A nanobody against an archaeal NusA-like factor

A mostly helical protein surface that mixes oily side chains with amides and positive charges poses a chemical problem: a binder must cover the greasy parts without leaving polar groups buried and unpaired. The target here is an archaeal NusA-like transcription termination signal-binding factor. All structures and effects come from computation, not from experiment.

Target sequence: MAIKMLLDKDKIQKINFFENLTNSKVKDFLDEEKIIVVVEQGELGKALGRKAKNIKMVEKMFRKRLKIVEFSEDPLTFVKNFIYPFNAEDVKLNNNIIEITIQDRKTKGLLIGRNGRNLNELNRFVHEYYNLNVKII

Starting nanobody: QVQLQESGGGLVQPGGSLRLSCAASGSISSANVLGWYRQAPGKQRELVAAIMSNGVTAYADSVKGRFTISRDNAKNTVYLQMNSLKPEDTAVYYCTAQLPFDPNTYWGQGTQVTVSS

Backbone model:
């Protein structure tokens, strides 16, 4: 009870602070090793602020790295938004799996992340939003 | 639920100082996130300063080094010390509070600060 309530308290306060600072609307908020904020479609510019000034402010206040991702109703677009600034050679849906084609080994490694952490984060959002899974080819 | 009331605004010459106070009615504690925002005519509201529950503070670049946010939990009061004021600081200043487990952000009515020669 106390640990769960404490986590909910921190999340609500952080979402409120983020929305007040940026004048953007948050769809989803993940606060683990780093913070990932999914903003509603059309809210990315407000969320970043001029020259991404809001990112610096939030990272200072929350003492964590911050990633901001724009939501999309289209799963393929969301995946492209999530992996930005990296570009995939192809992103396609095949049998309920979104396949991300990355030829460069260094980029593939970065997108998968240590122990698959980065890919697991992406897959968590994709599964939640679209009932799909993601793999990197 | 919290009600916030700002005071200490007014007319001041460039280079001058003002201290804004924000009295809270109801419960505030070290677990609150407290802040000061401002809005100039024709501009969007912007963060001036904030203090997190863990004591971390942040300031807008435009006020860094000139403004200091602080709080006195015993008096349920938040302060903004404003030094070296510039005409660009002219705005209505709002105090904010974010309470634990509360989805609402509480805002004061605002206090006018005018920096003019």

Numbering runs sequentially along each chain, not by an antibody scheme. Swaps are always in the nanobody, whose binding loops are CDR1, CDR2 and CDR3. Each round is compared with the baseline, the best design so far.

The first round makes P100Q and P103V in CDR3. P100 grazes target K9 and Q13, while the backbone of P103 hydrogen-bonds to target N16. According to the prediction, the pair makes the binder better at holding the target, and it becomes the baseline. V103 keeps that bond and rests against target K9 and I12, while Q100 only brushes Q13. Binder F101 leaves K9 and now lies on target L6. The added nonpolar contact may help, as may freeing the loop from rigid prolines.

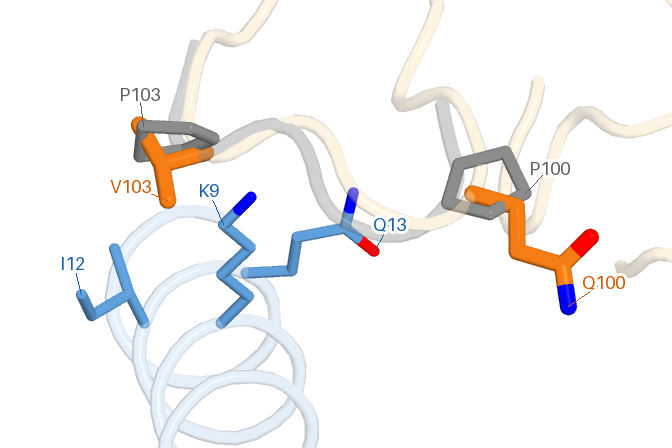
P103V and P100Q near target K9, I12 and Q13, with the old binder laid onto the new pose, old side chains gray, new ones orange and target residues blue. In every panel, a dashed line is a polar contact in that particular model; a bond that most other predictions lack is treated as absent in the text.

Next come N32T in CDR1 and N54E in CDR2. N32 hydrogen-bonds to target Q13, and N54 skims target R63. The predicted call is about the same binding, so the baseline stays. T32 preserves the hydrogen bond, and E54 forms a salt bridge with R63. Such bridges often gain little, because both charges must give up water.

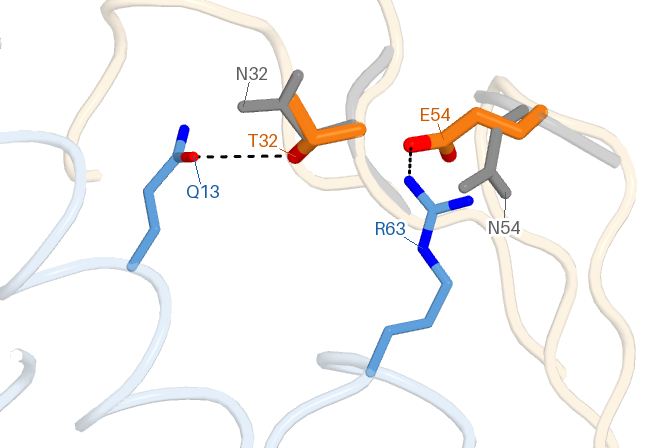
N32T and N54E with target Q13 and R63.

N32E and F101L alter the CDR1 partner of target Q13 and the CDR3 ring lying on target L6. These swaps are expected to weaken the complex greatly and are dropped. The model cannot place the binder reliably, so no contacts are available to explain why.

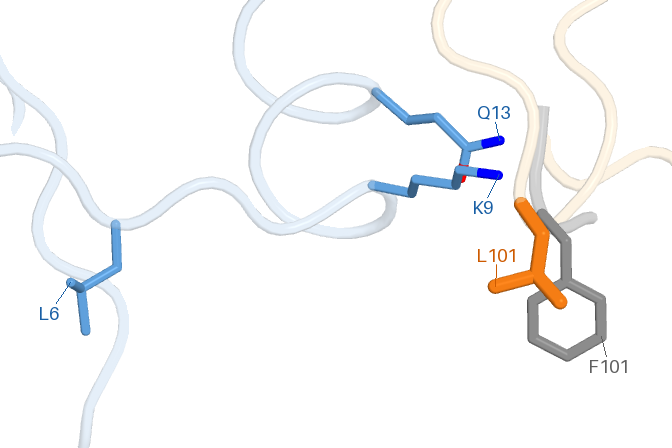
F101L with target L6, K9 and Q13.

F101Y and D102Y change neighbors in CDR3, where F101 touches target L6 and the D102 backbone bonds to target Q13. The prediction is a much poorer hold, and neither is kept. Y102 retains the backbone bond, while Y101 trades L6 for a backbone bond to target K9. An added hydroxyl may suit leucine poorly, or the bulk at 102 may shift the loop.

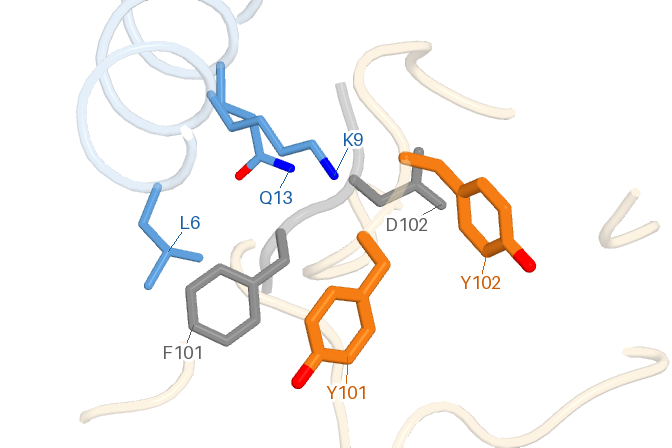
F101Y and D102Y with target L6, K9 and Q13.

L99I and F101I also fall in CDR3. L99 bonds to target Q13 through its backbone, and F101 covers target L6. The computed verdict is sharply reduced binding, leaving the baseline in place. I99 keeps its bond, but I101 gives up L6 for a backbone bond to target K9. Being oily may not suffice here, since isoleucine lacks the ring's reach.

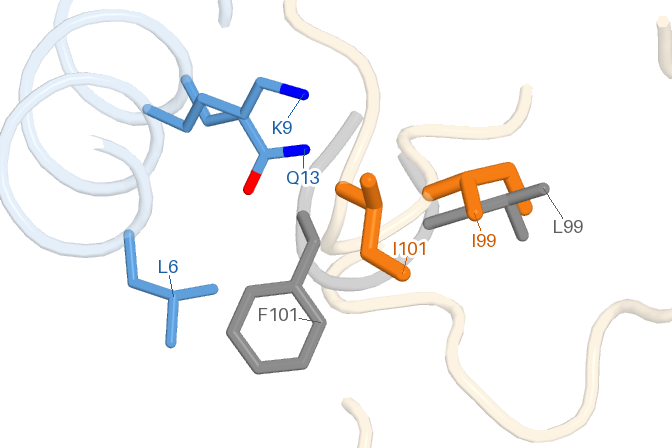
F101I and L99I with target L6, K9 and Q13.

Q98M and L99S replace CDR3 residues that both engage target Q13. Q98 lies against it and hydrogen-bonds to its backbone, while L99 bonds through its own backbone. A much weaker complex is expected, and the pair is discarded. S99 keeps its bond, and M98 touches target Q13, N16 and F17 but loses the hydrogen bond. Broader contact apparently does not repay that loss, though serine may also contribute.

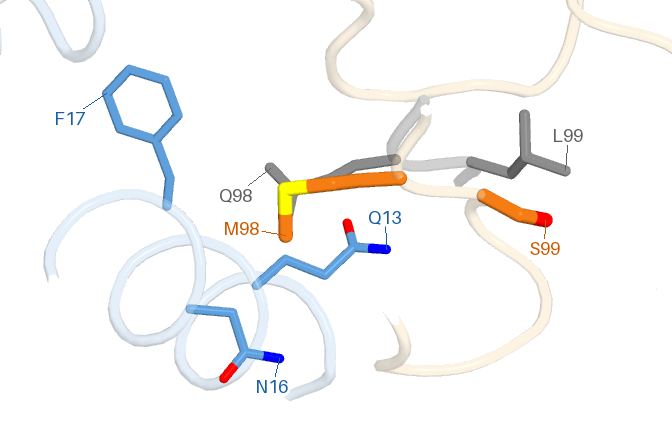
Q98M and L99S with target Q13, N16 and F17.

In CDR2, V56I and Y59I change a valine resting on target K60 and a tyrosine grazing target M57. By the prediction, the binder holds far less well, so the baseline stands. No dependable pose emerges, and the cause remains open.

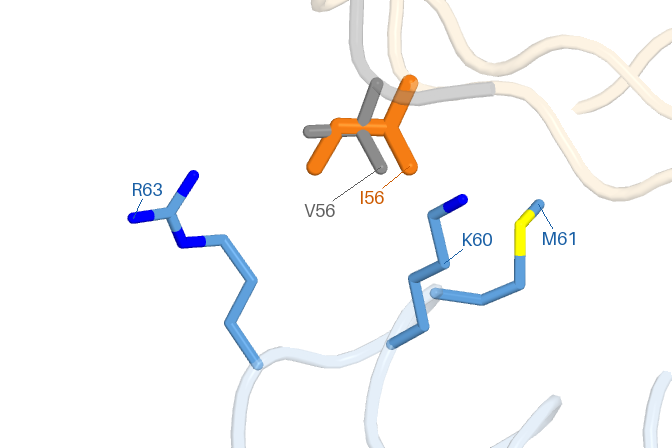
V56I with target K60, M61 and R63.

T57D in CDR2 comes with Q98L in CDR3. The T57 backbone bonds to target K60, and Q98 bonds to the backbone of target Q13. The predicted call is reduced binding, and both are set aside. D57 keeps its bond, while L98 touches Q13 but has no polar group to offer. As with methionine, the missing amide is a plausible cause.

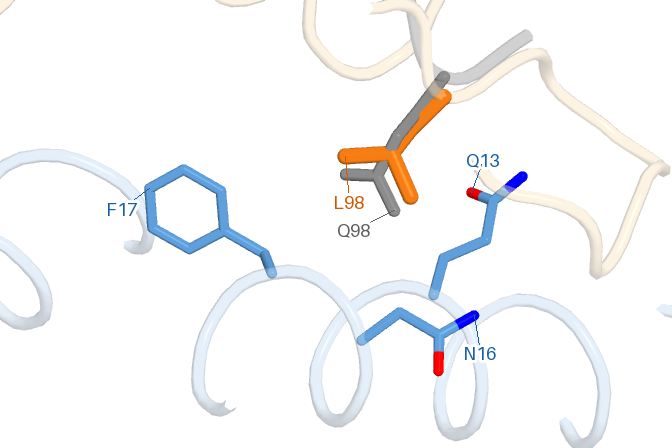
Q98L with target Q13, N16 and F17.

L99Q and F101A return to the CDR3 backbone bond with target Q13 and the ring on target L6. They are expected to weaken the complex severely and are not retained. Q99 preserves the bond. A101 makes a backbone bond to target K9, but its methyl group is probably too short to cover L6.

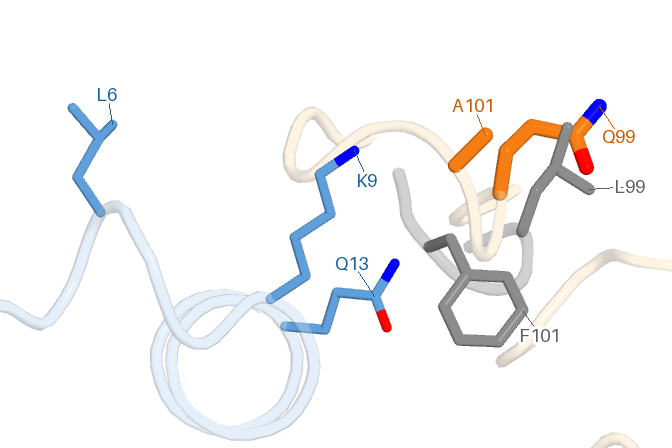
F101A and L99Q with target L6, K9 and Q13.

Q100R and F101I replace a CDR3 glutamine that skims target Q13 and the adjacent ring on target L6. The prediction gives a poorer hold, so the baseline is unchanged. R100 only grazes target K9 and Q13, and I101 again exchanges L6 for a backbone bond to K9. The drop is smaller than with L99I alongside, which suggests that the accompanying swap matters too.

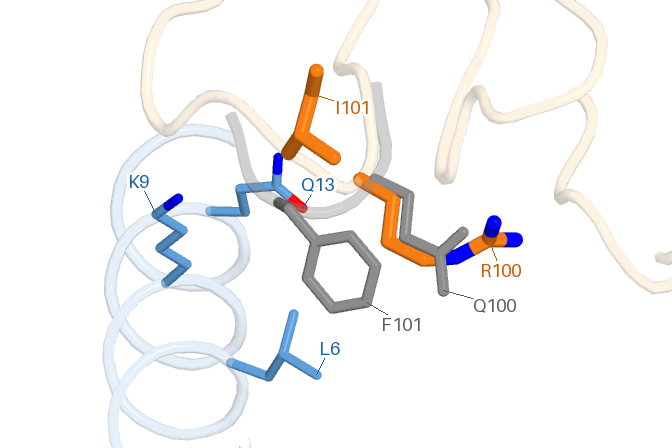
F101I and Q100R with target L6, K9 and Q13.

N32F and V33F sit together in CDR1, where N32 hydrogen-bonds to target Q13 and V33 leans on target F17. The computed call is enhanced binding, and this becomes the baseline. F32 gives up the hydrogen bond but spreads across target Q13, K14, F17 and F62, while F33 covers F17 and M61. In CDR2, binder M52 regains contact with target F62, and N54 bonds to the backbone of target M61. The rings probably shield this aromatic and methionine patch from water better than the small residues do, though their shares cannot be separated.

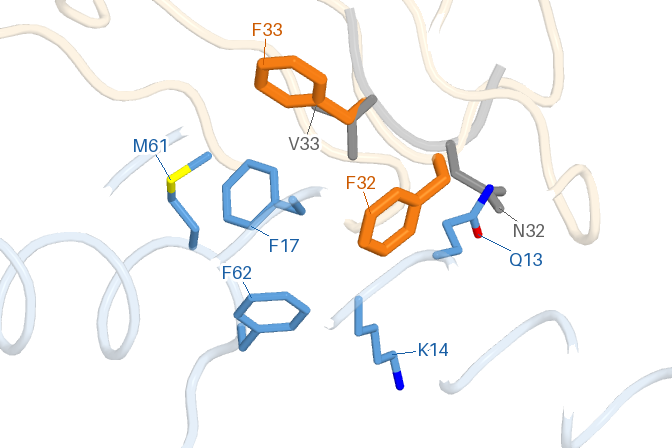
N32F and V33F with target Q13, K14, F17, M61 and F62.

L99Q now accompanies V103I in CDR3. The L99 backbone bonds to target Q13, while V103 touches target K9 and I12 and bonds to N16. The complex is expected to weaken, and the swaps are dropped. Both new residues keep those contacts, but binder D102 loses its backbone bond to Q13, hinting at a shifted loop.

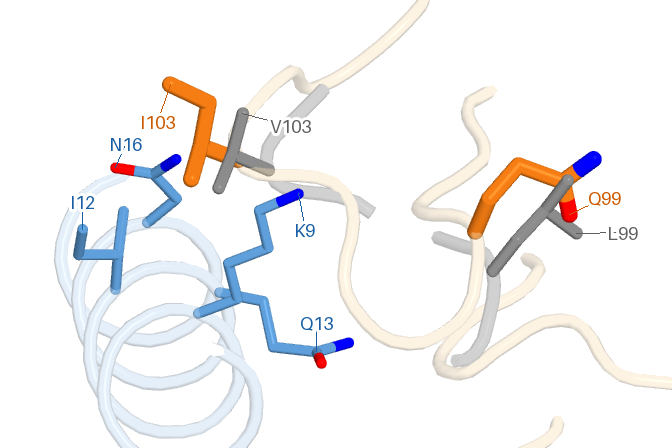
V103I and L99Q with target K9, I12, Q13 and N16.

N54L in CDR2 and Q98E in CDR3 replace amides that bond to the target backbone, at M61 and Q13 respectively. Q98 also touches target F17. The predicted hold is far worse, and neither swap stays. Without a trustworthy pose the reason is uncertain, but neither leucine nor charged glutamate can donate a side-chain hydrogen bond as an amide does.

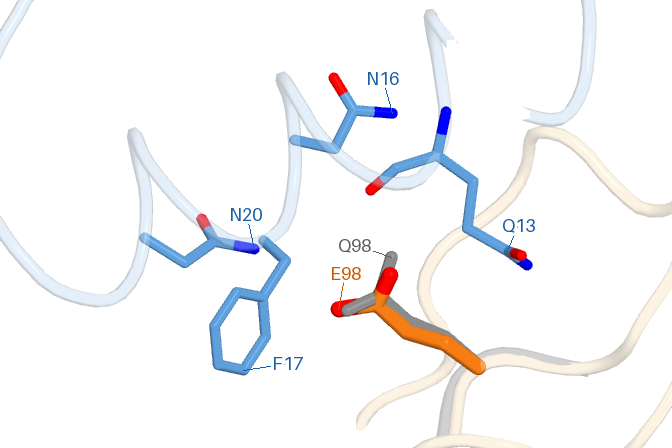
Q98E with target Q13, N16, F17 and N20, the variant laid onto the earlier design's pose.

F101Q and D102S change the CDR3 ring on target L6 and the neighbor whose backbone bonds to target Q13. The predicted call is reduced binding, so the baseline remains. S102 keeps the bond, while Q101 leaves L6 and merely brushes target K9. Lost nonpolar contact is again the likely cost.

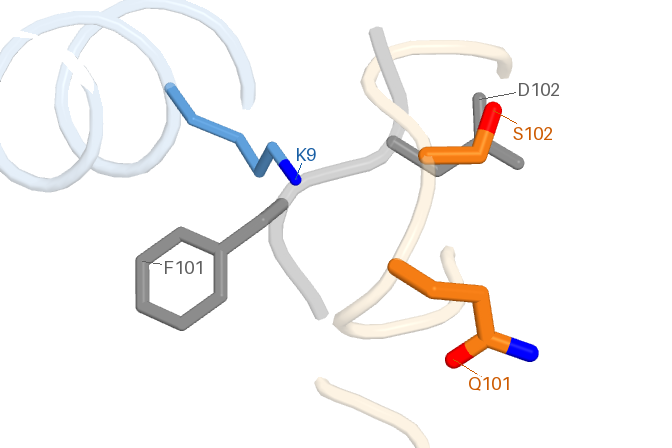
F101Q and D102S with target K9, the old binder laid onto the new pose.

Q98N and Q100N shorten CDR3 glutamines, the first bonded to the backbone of target Q13 and touching F17, the second grazing Q13. A far weaker complex is expected, and both are discarded. N98 only skims target Q13 and N16, N100 gains a backbone bond to target K9, and binder F101 slips off L6. An amide at 98 seems to need glutamine's length to reach its partner.

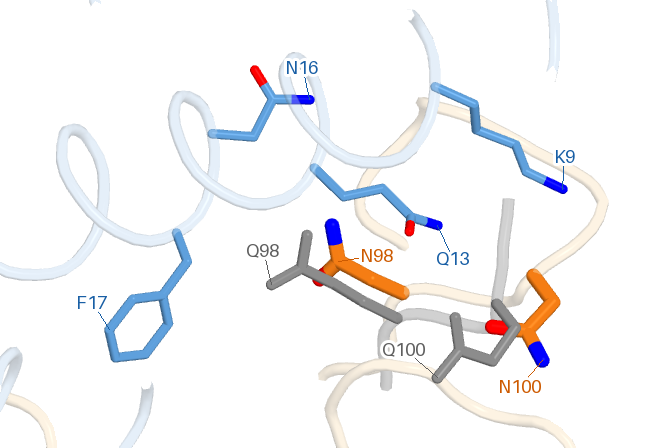
Q98N and Q100N with target K9, Q13, N16 and F17.

V56L and A58S lie in CDR2, where V56 rests on target K60 and R63, and A58 on target M61. According to the prediction the hold worsens, and the baseline stays. L56 just grazes R63, and S58 meets M57 and K60 instead of M61. Binder F32 and M52 both lose target F62, and N54 loses its bond to M61, suggesting that larger residues here disturb the neighboring fit.

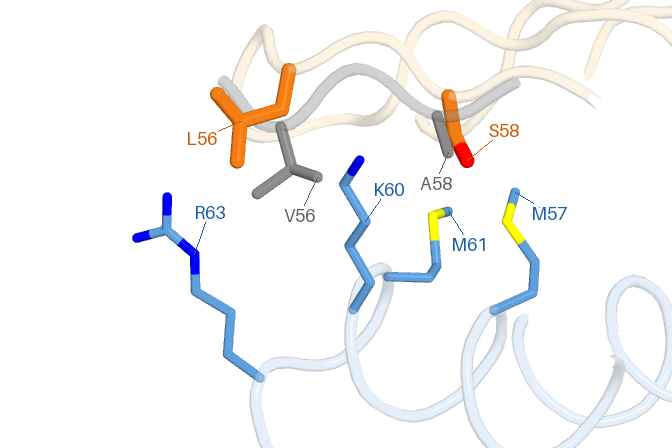
A58S and V56L with target M57, K60, M61 and R63.

A50S in CDR2 and Q100V in CDR3 replace residues that lightly touch target M61 and Q13, respectively. The computed call is greatly reduced binding, and neither is carried forward. The binder's placement becomes unreliable, and the light original contacts do not explain so large a change.

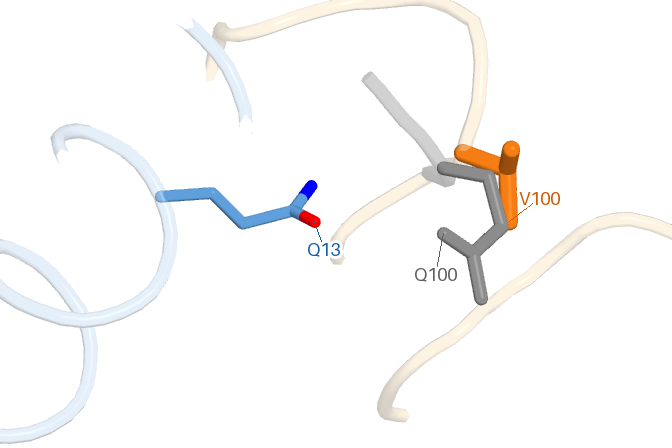
Q100V with target Q13, the variant laid onto the earlier design's pose.

The best design carries N32F, V33F, P100Q and P103V. It is predicted to bind far better than the start, although its modelled interface is only moderately confident.

Final nanobody: QVQLQESGGGLVQPGGSLRLSCAASGSISSAFFLGWYRQAPGKQRELVAAIMSNGVTAYADSVKGRFTISRDNAKNTVYLQMNSLKPEDTAVYYCTAQLQFDVNTYWGQGTQVTVSS

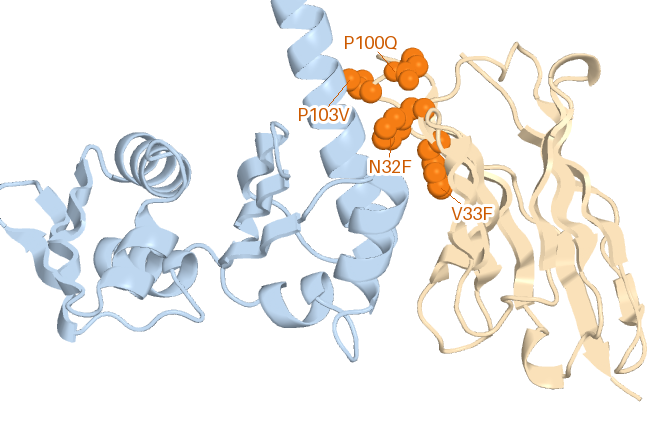
The whole final complex, with the target pale blue, the binder pale orange and side chains that differ from the start as orange spheres.

Because the swaps come in pairs, each positional preference is an inference. The predictions favor aromatic rings at binder positions 32 and 33 over target F17, M61 and F62, supported by binder M52 and compact residues at 56 and 58. Framework Y37 and L47 extend the contact to target N20, L21 and M57. In CDR3, they favor glutamine at 98 to reach the backbone of target Q13, leucine at 99, phenylalanine at 101 against target L6, and valine at 103 against target K9 and I12. The backbone at 99, 102 and 103 should stay positioned to bond with target Q13 and N16.

The predictions argue against shortening, charging or removing the amide at 98, replacing F101 even with tyrosine, or enlarging V56. They show no clear reward for a salt bridge to target R63. What they favor overall is broad nonpolar coverage alongside well-placed backbone hydrogen bonds.